# Antibody Fv mutations against a CopG family transcriptional regulator

The target is a bacterial CopG family transcriptional regulator: MLRRIGVVGIVIEDRAKAPEINSILSQYSGIIIGRMGIPHRERALSVISLIVEGTNDEIGAMTGKLGNIKGVQVKSALSTKY

Starting Fv, numbered sequentially along each chain: VH: QVQLQESGPGLVKPSETLSLTCTVSGFSEYNYIVHWVRQAPGKGLEWLGVIYSDDYEEYNTPFTSRLTISVDTSKNQFSLKLSSVTAADTAVYYCARNDFTTIKHWGQGTLVTVSS VL: EIVLTQSPDFQSVTPKEKVTITCRASQSVSDHLHWYQQKPDQSPKLLIKHVKELASGIPSRFSGSGSGTDFTLTINSLEAEDAATYYCQQGKSAPLTFGQGTKLEIK

Structure prediction before any mutation:
């Protein structure tokens, strides 16, 4: 499959993990077409919503890395293919 | 059609702060990825940083201590501030915006000269 | 940081001929490699996204190929209006980076 489009929801229960989350998202800049959340640079983020476009492997790698962070929950809903 | 226009002073003195504004029209207010890119005279393109709709900013490594990118969504304006400038910061500065995952829409650019 | 190295830095070419510009990445960028054209005193213009997808309004004489670390921009049958500087850009991961540019001039 070439590319899928969809949403990835990130719930951050430990706000100290924001730098780790942002570092992972920087590694996957190429699949992020939209990023929403609490828009204050000095506040810890508790929810990030992404709009993504990428291959299953790229999206899965990103969500897998995010999901391995303690105190972080990740859910995705992607375009149906097959 | 999405349009971007940079504005700011054409001349900045060494050691001072360069401040630029980018006004963006013809876009959705809820989702944006806005980049700043510069080009020294006769040189190539240099990515400076990006700001997302959740107000997350990311900067190119050499600029992490001097560069601030921000947004005023009520005015559809994006700002760039670069502190402690030197002659090496003389460049045309562009704001640019993604279409999906790719930078597509560029402003016309504004030249900033750093000189006494 | 992913460094992009273009070749050649400069090329003087005859109209109607085929032109090839290469871009090599210091590590894999998958298919997140894009090409821009910049004419003198103008802003960059997106030519090709994701290695080979022509941007809207770009003539079919432009094409792209490659994957991973090695990419090529090709102009089949160069026209005078193609005199410009061409940049590759990786969009895989921040910091985003550009190649140093390839300047094409018409003989």
């Amino acid at each position: 499959m070439l590319r899928r489009i969809g949403v990835v929801g990130i719930v951050i229960e430990d706000r100290a993990k924001a730098p780790e989350i942002n570092s992972i998202l920087s590694q996957y800049s190429g699949i992020i077409i939209g990023r929403m959340g609490i828009p204050h640079r000095e506040r810890a983020l508790s929810v990030i919503s992404l709009i993504v476009e990428g291959t299953n492997d790229e999206i899965g790698a990103m969500t897998g890395k995010l999901g391995n962070i303690k105190g972080v929950q990740v859910k995705s809903a992607l375009s149906t293919k097959y | 059609q999405v349009q971007l226009q940079e504005s700011g002073p054409g001349l900045v003195k060494p050691s001072e702060t360069l401040s630029l504004t980018c006004t963006v029209s013809g876009f959705s207010e809820y989702n944006y990825i806005v980049h700043w890119v510069r080009q020294a005279p006769g040189k190539g393109l240099e990515w400076l940083g990006v700001i997302y709709s959740d107000d997350y900013e990311e900067y190119n490594t050499p600029f992490t201590s001097r560069l601030t990118i921000s947004v005023d969504t009520s005015k559809n304006q994006f700002s760039l501030k670069l502190s402690s400038v030197t002659a090496a910061d003389t460049a045309v500065y562009y704001c640019a915006r993604n279409d999906f995952t790719t930078i597509k829409h560029w402003g016309q650019g504004t030249l900033v000269t750093v000189s006494s | 940081e992913i460094v992009l190295t273009q070749s050649p830095d400069f090329q003087s070419v005859t109209p109607k001929e085929k032109v090839t510009i290469t871009c090599r990445a210091s590590q894999s960028v998958s298919d997140h490699l894009h090409w821009y054209q910049q004419k003198p005193d103008q802003s960059p213009k997106l030519l090709i996204k994701h290695v080979k997808e022509l941007a809207s309004g770009i003539p079919s004489r432009f094409s792209g190929s490659g994957s991973g670390t090695d990419f090529t921009l090709t102009i089949n049958s160069l026209e005078a209006e193609d005199a410009a500087t061409y940049y590759c850009q990786q969009g895989k991961s921040a910091p985003l980076t550009f190649g140093q540019g390839t300047k094409l001039e018409i003989k």

All structures and changes in binding are computational predictions, and none has been checked by measurement.

## 1. Heavy-chain Y30L+I33G

Heavy-chain Tyr30 grazes target Met36, and heavy-chain Ile33 rests against target Ile33. Mutating both gives a predicted loss, so the starting Fv remains the working design. Neither new residue holds a steady contact, and removing the hydrophobic isoleucine is the likelier cause.

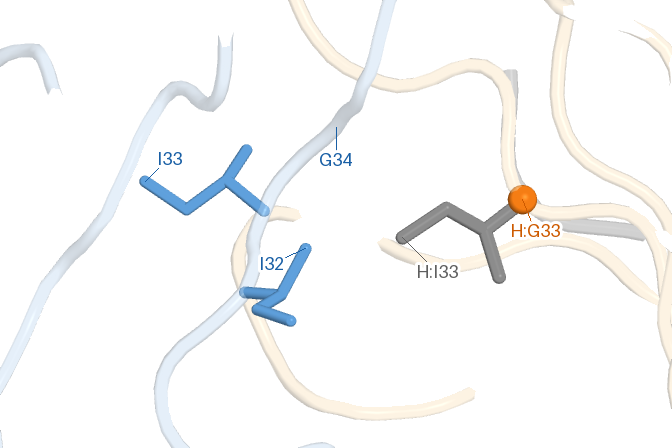
Heavy-chain I33G is shown with target Ile32, Ile33 and Gly34, with old side chains in gray, new ones in orange and target residues in blue. Here and below, any dashes link polar atoms that lie close in one sampled model; the description keeps to bonds found in a majority of the models.

## 2. Heavy-chain N31F+F100G

Heavy-chain Asn31 only brushes target Ile33, Gly34 and Arg35, while heavy-chain Phe100 lies against target Ile33. Computed binding goes up, and both mutations enter the working design. Phe31 meets target Gly34, Met36 and Ile51, whereas Gly100 makes little contact. Covering this hydrophobic strand surface probably outweighs the lost Phe100 packing, though neither mutation is tested alone.

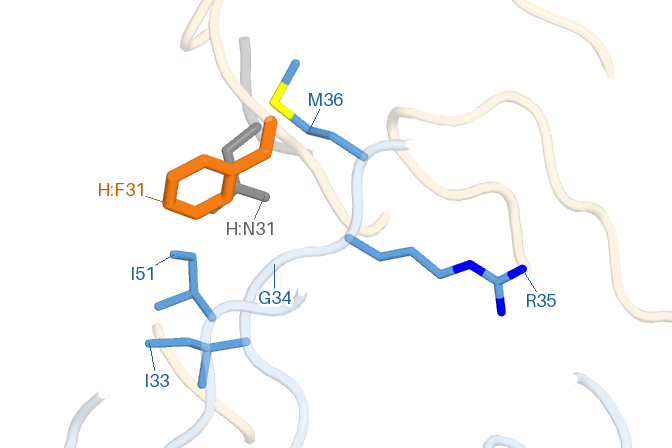
Heavy-chain N31F is shown with target Gly34, Met36 and Ile51.

## 3. Heavy-chain F31I+S53D

This variant replaces the ring on target Gly34, Met36 and Ile51, along with a serine skimming target Arg35 and Met36. It comes out behind in the prediction. Ile31 shifts to target Gly37 and Pro39, and Asp53 forms a salt bridge with target Arg35. These contacts apparently cannot replace the ring's packing.

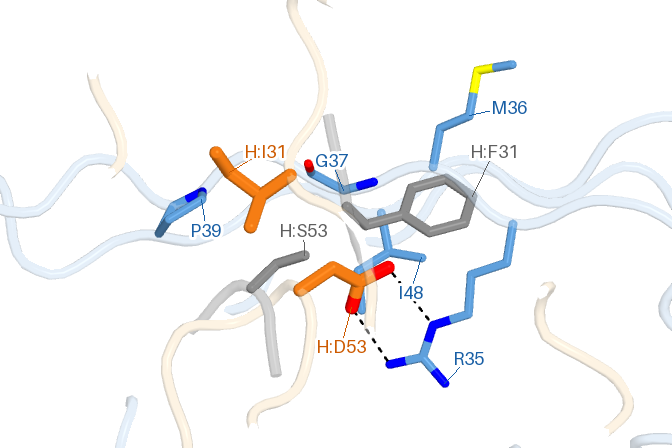
Heavy-chain F31I+S53D is shown with target Arg35, Gly37 and Pro39, with the old binder overlaid on the new pose.

## 4. Heavy-chain T101R + light-chain S93I

Heavy-chain Thr101 sits against target Gly30, Ile31 and Ile33, and light-chain Ser93 against target Gln27. The predicted loss is large. Ile93 keeps the Gln27 contact, while Arg101 pairs with target Glu53 but approaches target Arg3. Charge repulsion, or extra bulk at either site, may be responsible.

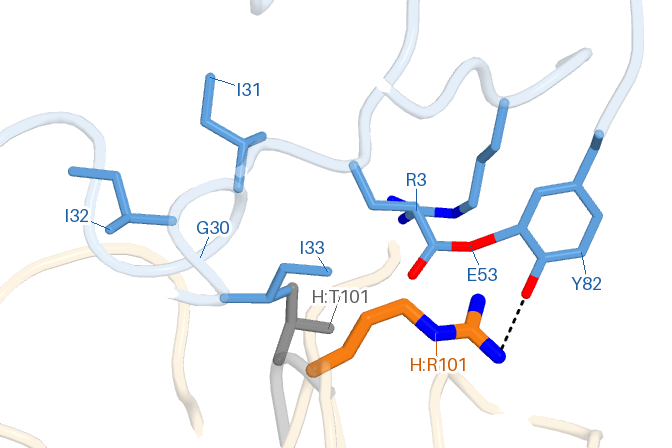
Heavy-chain T101R is shown with target Arg3, Ile33 and Glu53.

## 5. Light-chain K92E+S93L

Light-chain Lys92 makes backbone hydrogen bonds to target Ser29 and Gly30, and its neighbor Ser93 touches target Gln27. Computed binding goes down sharply. Leu93 still meets Gln27, but Glu92 loses those bonds and lies near target Glu58, suggesting that repulsion between the acids unsettles the loop.

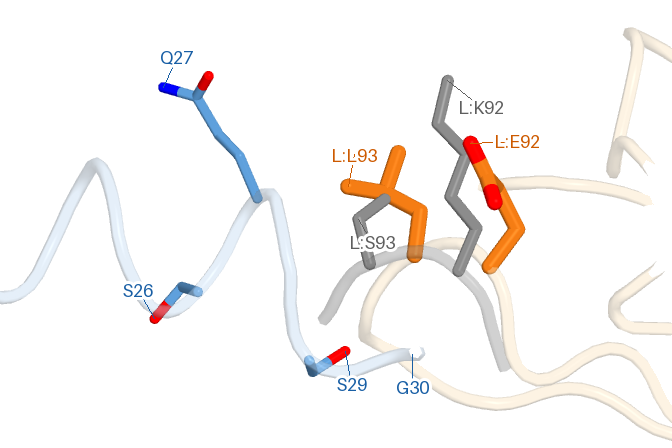
Light-chain K92E+S93L is shown with target Gln27, Ser29 and Gly30.

## 6. Heavy-chain T101Y + light-chain H32Q

Heavy-chain Thr101 contacts target Gly30, Ile31 and Ile33; light-chain His32 covers target Gly30 and hydrogen-bonds to target Glu58. The predicted effect is strongly negative. The complex cannot be modelled reliably, so contacts offer no explanation.

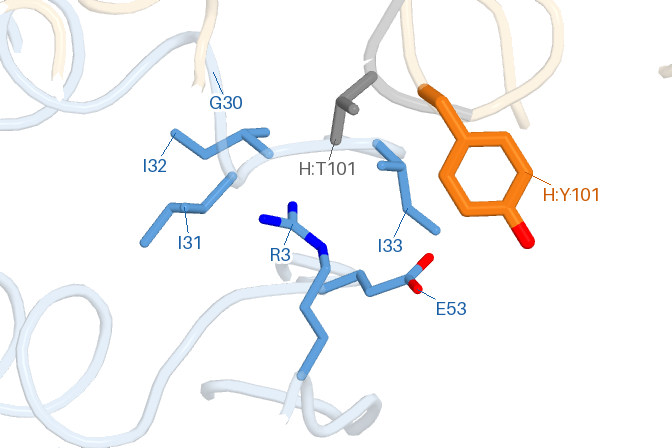
Heavy-chain T101Y is shown with target Gly30, Ile31 and Ile33.

## 7. Heavy-chain Y52D + light-chain H32R

Heavy-chain Tyr52 leans on target Arg35, and light-chain His32 engages target Gly30 and Glu58. The variant comes out far behind in the prediction. Although each new charge looks complementary to its target neighbor, no dependable binding geometry emerges, leaving the cause unresolved.

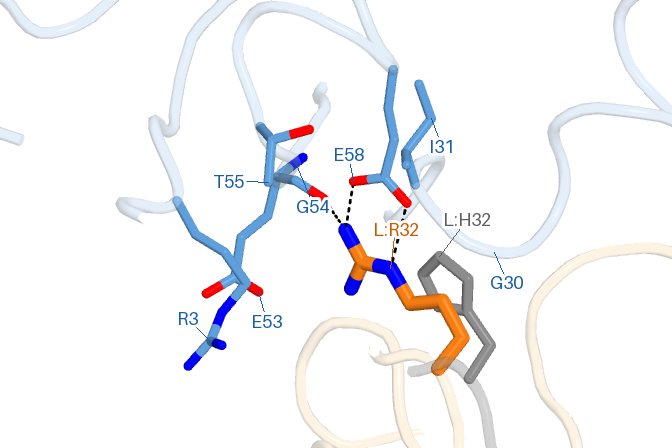
Light-chain H32R is shown with target Arg3, Gly30 and Glu58.

## 8. Heavy-chain E58N + light-chain K92L

Heavy-chain Glu58 hydrogen-bonds to target Ser26, and light-chain Lys92 to the backbone of target Ser29 and Gly30. Computed binding is essentially unchanged, and neither mutation is kept. Asn58 scarcely reaches Ser26, while Leu92 retains both backbone bonds, which evidently do not require lysine.

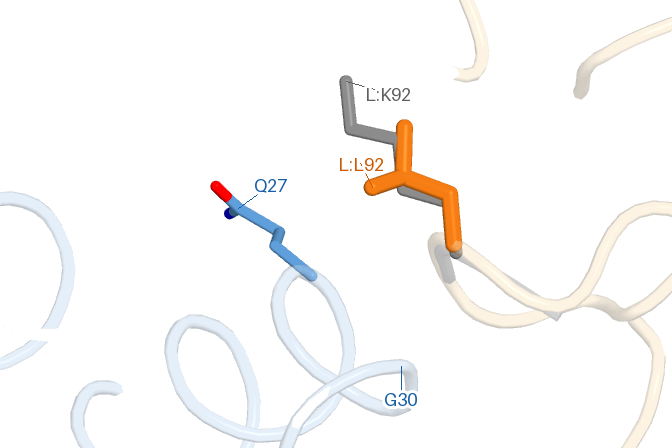
Light-chain K92L is shown with target Gln27 and Gly30.

## 9. Heavy-chain Y30P+N98K

Heavy-chain Tyr30 grazes target Met36, and heavy-chain Asn98 has no stable target contact. The result is a predicted gain, and both mutations join the working design. Pro30 remains peripheral, while Lys98 hydrogen-bonds to the backbone of target Ser29 and Ile32. Its long, amine-tipped side chain suits backbone carbonyls and plausibly drives the gain, although proline may contribute.

Nearby, heavy-chain Ser53 settles against target Met36, heavy-chain Thr101 trades target Gly30 and Ile31 for Glu53, and heavy-chain Asp54 loses its backbone bond to target Arg35.

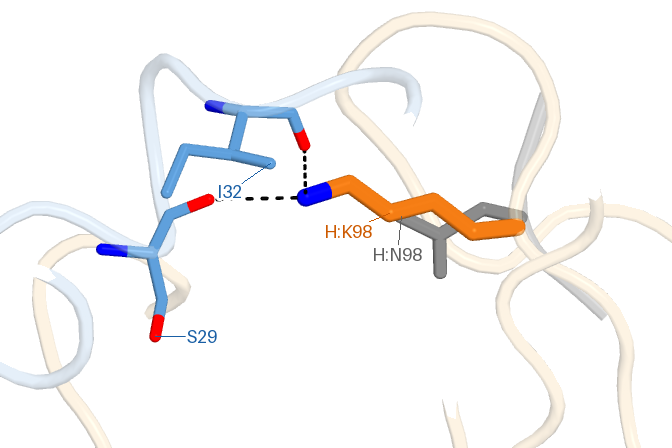
Heavy-chain N98K is shown with target Ser29 and Ile32.

## 10. Heavy-chain E58D + light-chain V51A

Heavy-chain Glu58 bonds to target Ser26, while light-chain Val51 makes no lasting contact. The predicted effect is neutral, and the working design stands. The shorter Asp58 preserves the bond and Ala51 stays out of contact, which probably explains the tolerance.

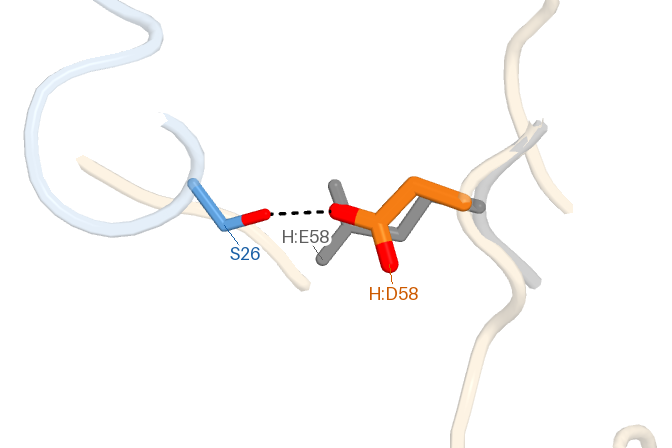
Heavy-chain E58D is shown with target Ser26.

## 11. Light-chain H32Y+K92Y

Light-chain His32 contacts target Gly30 and Glu58, and light-chain Lys92 bonds to target Ser29 and Gly30. Computed binding goes down. Tyr32 reproduces the histidine's contacts, while Tyr92 keeps only the Gly30 bond. The larger rings may fit less well, but the contacts do not settle this.

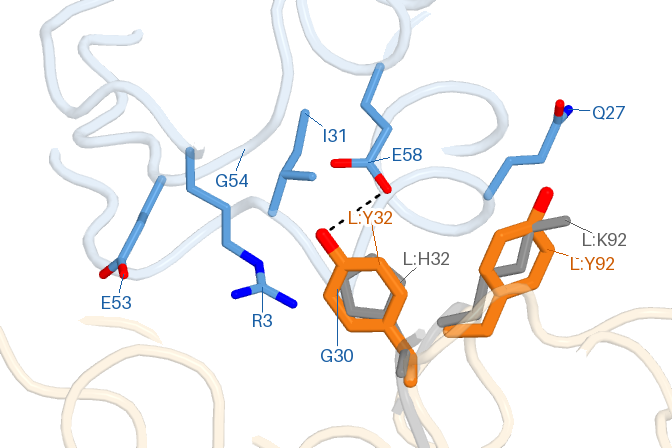
Light-chain H32Y+K92Y is shown with target Gln27, Gly30 and Glu58.

## 12. Heavy-chain Y52H+Y56L

Both heavy-chain tyrosines lie against target Arg35, and Tyr56 also reaches target Asn22. Replacing them brings a large predicted loss. His52 and Leu56 still touch Arg35, but the Asn22 contact disappears. Broad aromatic faces may suit the arginine's flat, charged group better.

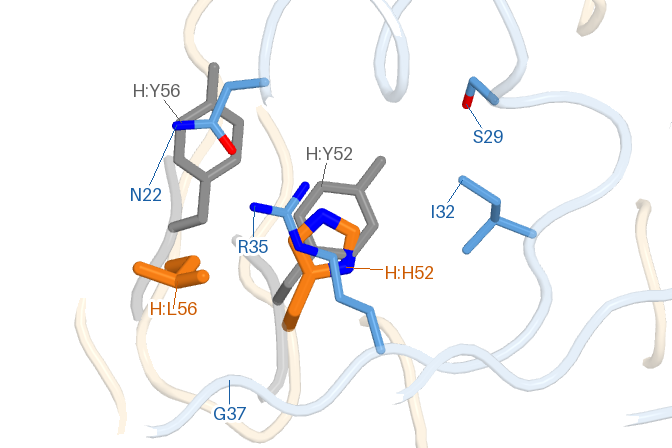
Heavy-chain Y52H+Y56L is shown with target Asn22 and Arg35.

## 13. Heavy-chain F31L + light-chain S93Y

Heavy-chain Phe31 covers target Met36 and Ile51, and light-chain Ser93 meets target Gln27. The predicted effect is negative. Both replacements keep these partners, but light-chain Lys92 loses its backbone bonds to target Ser29 and Gly30. Tyr93 may displace the loop, or Leu31 may pack less fully.

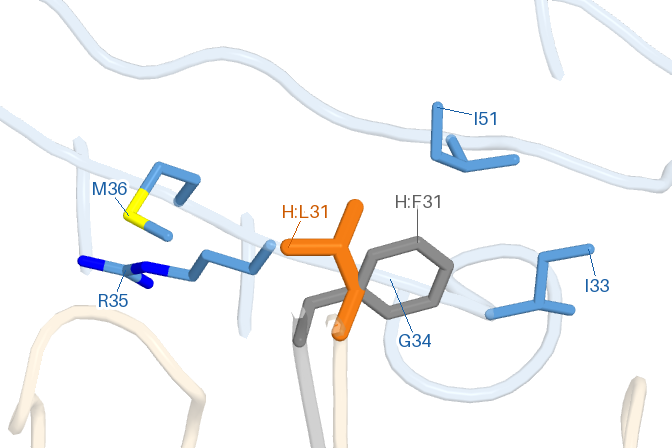
Heavy-chain F31L is shown with target Met36 and Ile51.

## 14. Heavy-chain F31E + light-chain K92W

These mutations replace the ring on target Met36 and Ile51 and the lysine bonded to target Ser29 and Gly30. The variant comes out behind in the prediction. Trp92 retains the backbone bonds and adds packing against target Tyr28 and Glu58, but Glu31 makes only glancing contact. A carboxylate probably suits the hydrophobic patch poorly.

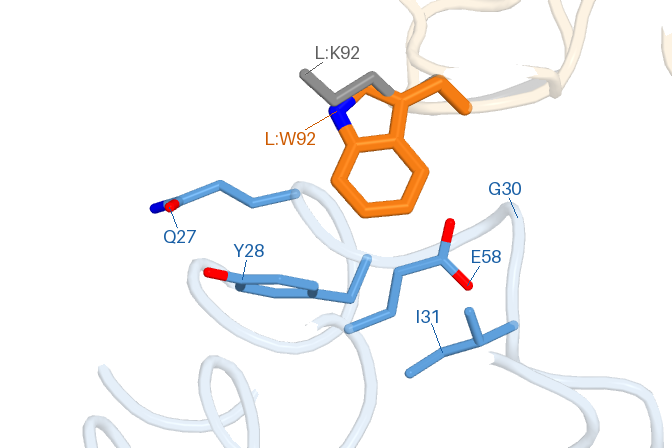
Light-chain K92W is shown with target Tyr28, Gly30 and Glu58.

## 15. Light-chain K92L+A94F

Light-chain Lys92 bonds to the backbone of target Ser29 and Gly30, and light-chain Ala94 to that of target Ser26. Computed binding stays about level, and the pair is not adopted. Phe94 keeps its bond and adds contacts with Ser26 and Ser29, but Leu92 loses its Ser29 bond and light-chain Gly91 its bond to Gly30. These changes may cancel.

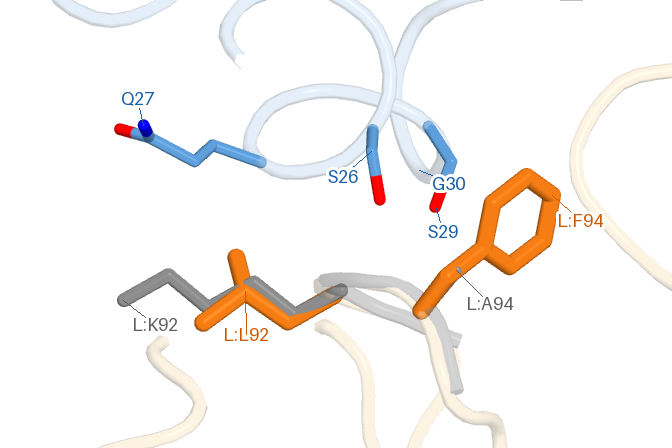
Light-chain K92L+A94F is shown with target Ser26, Ser29 and Gly30.

## 16. Heavy-chain F31L+I33Y

Heavy-chain Phe31 rests on target Met36 and Ile51, and heavy-chain Ile33 on target Ile32 and Ile33. A large predicted loss follows. Leu31 keeps only Met36, Tyr33 moves to target Gly34 and Arg35, and heavy-chain Lys98 loses its bond to target Ile32. The tyrosine may be too large to preserve the surrounding fit.

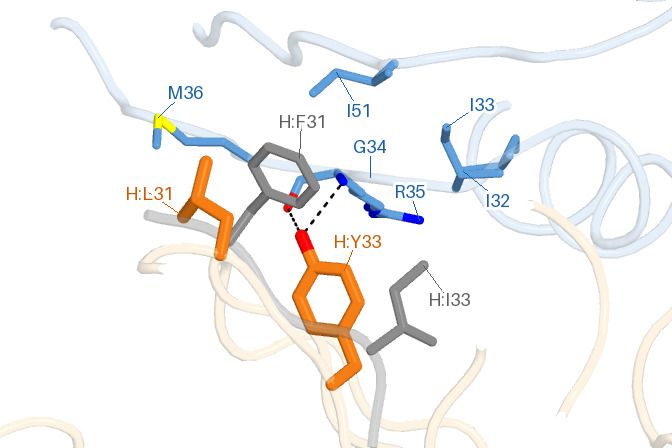
Heavy-chain F31L+I33Y is shown with target Ile32 through Met36 and Ile51.

## 17. Heavy-chain Y56F+E58D

Heavy-chain Tyr56 contacts target Asn22 and Arg35, while heavy-chain Glu58 bonds to target Ser26. The prediction is roughly a tie, leaving the working design unchanged. Phe56 and Asp58 keep these contacts, suggesting that the tyrosine hydroxyl is dispensable.

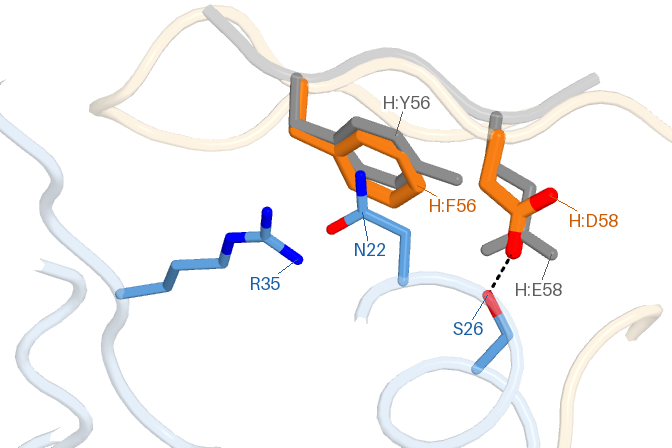
Heavy-chain Y56F+E58D is shown with target Asn22, Ser26 and Arg35.

## 18. Heavy-chain Y52T+Y56T

Threonines replace the two tyrosines against target Arg35, of which Tyr56 also touches target Asn22. Computed binding goes down. Thr52 hardly reaches Arg35, and Thr56 hydrogen-bonds to it but loses Asn22. The new bond apparently does not compensate for the aromatic packing.

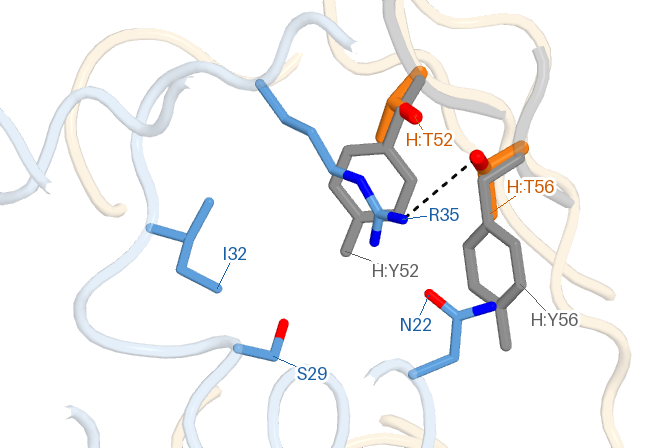
Heavy-chain Y52T+Y56T is shown with target Asn22 and Arg35.

## Final design and target preferences

The best design carries heavy-chain Y30P+N31F+N98K+F100G, from variants 2 and 9. It shows a large predicted gain over the start and a confidently modelled interface.

Final sequence: VH: QVQLQESGPGLVKPSETLSLTCTVSGFSEPFYIVHWVRQAPGKGLEWLGVIYSDDYEEYNTPFTSRLTISVDTSKNQFSLKLSSVTAADTAVYYCARKDGTTIKHWGQGTLVTVSS VL: EIVLTQSPDFQSVTPKEKVTITCRASQSVSDHLHWYQQKPDQSPKLLIKHVKELASGIPSRFSGSGSGTDFTLTINSLEAEDAATYYCQQGKSAPLTFGQGTKLEIK

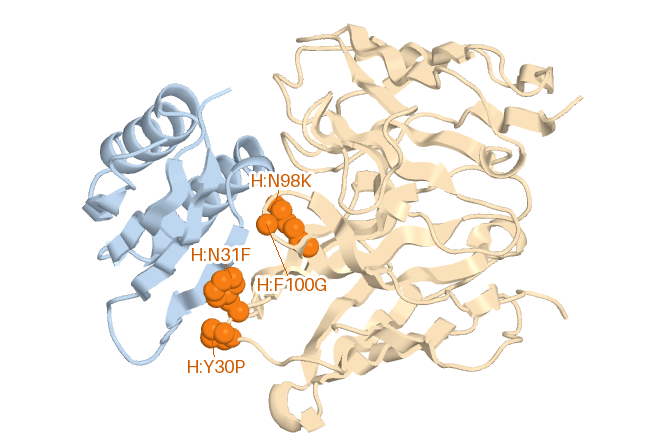
The final complex is shown with the target in pale blue, the binder in pale orange and the mutated side chains as orange spheres.

Because all mutations come in pairs, preferences at single positions are inferences. On the heavy chain, the predictions favor phenylalanine at 31 over target Met36 and Ile51, isoleucine at 33 against target Ile32 and Ile33, and lysine at 98 reaching the target backbone. Around target Arg35, they favor heavy-chain Tyr52 and either tyrosine or phenylalanine at 56, alongside the salt bridge from the unmutated heavy-chain Asp54. Compact threonine suits heavy-chain 101, while heavy-chain 58 tolerates aspartate or asparagine.

On the light chain, the predictions favor His32 against target Gly30 and Glu58, and a small Ser93 within the 91–94 stretch, whose backbone bonds to target Ser26, Ser29 and Gly30. Position 92 accepts lysine or leucine. Light-chain Asp31 and Glu53 form salt bridges with target Arg3, though their contribution is untested.

The predictions argue against acids at heavy-chain 31 or light-chain 92, against extra bulk at heavy-chain 33 and 101 or light-chain 93, and against giving up the aromatic packing on target Arg35 and Met36, even in exchange for new polar contacts.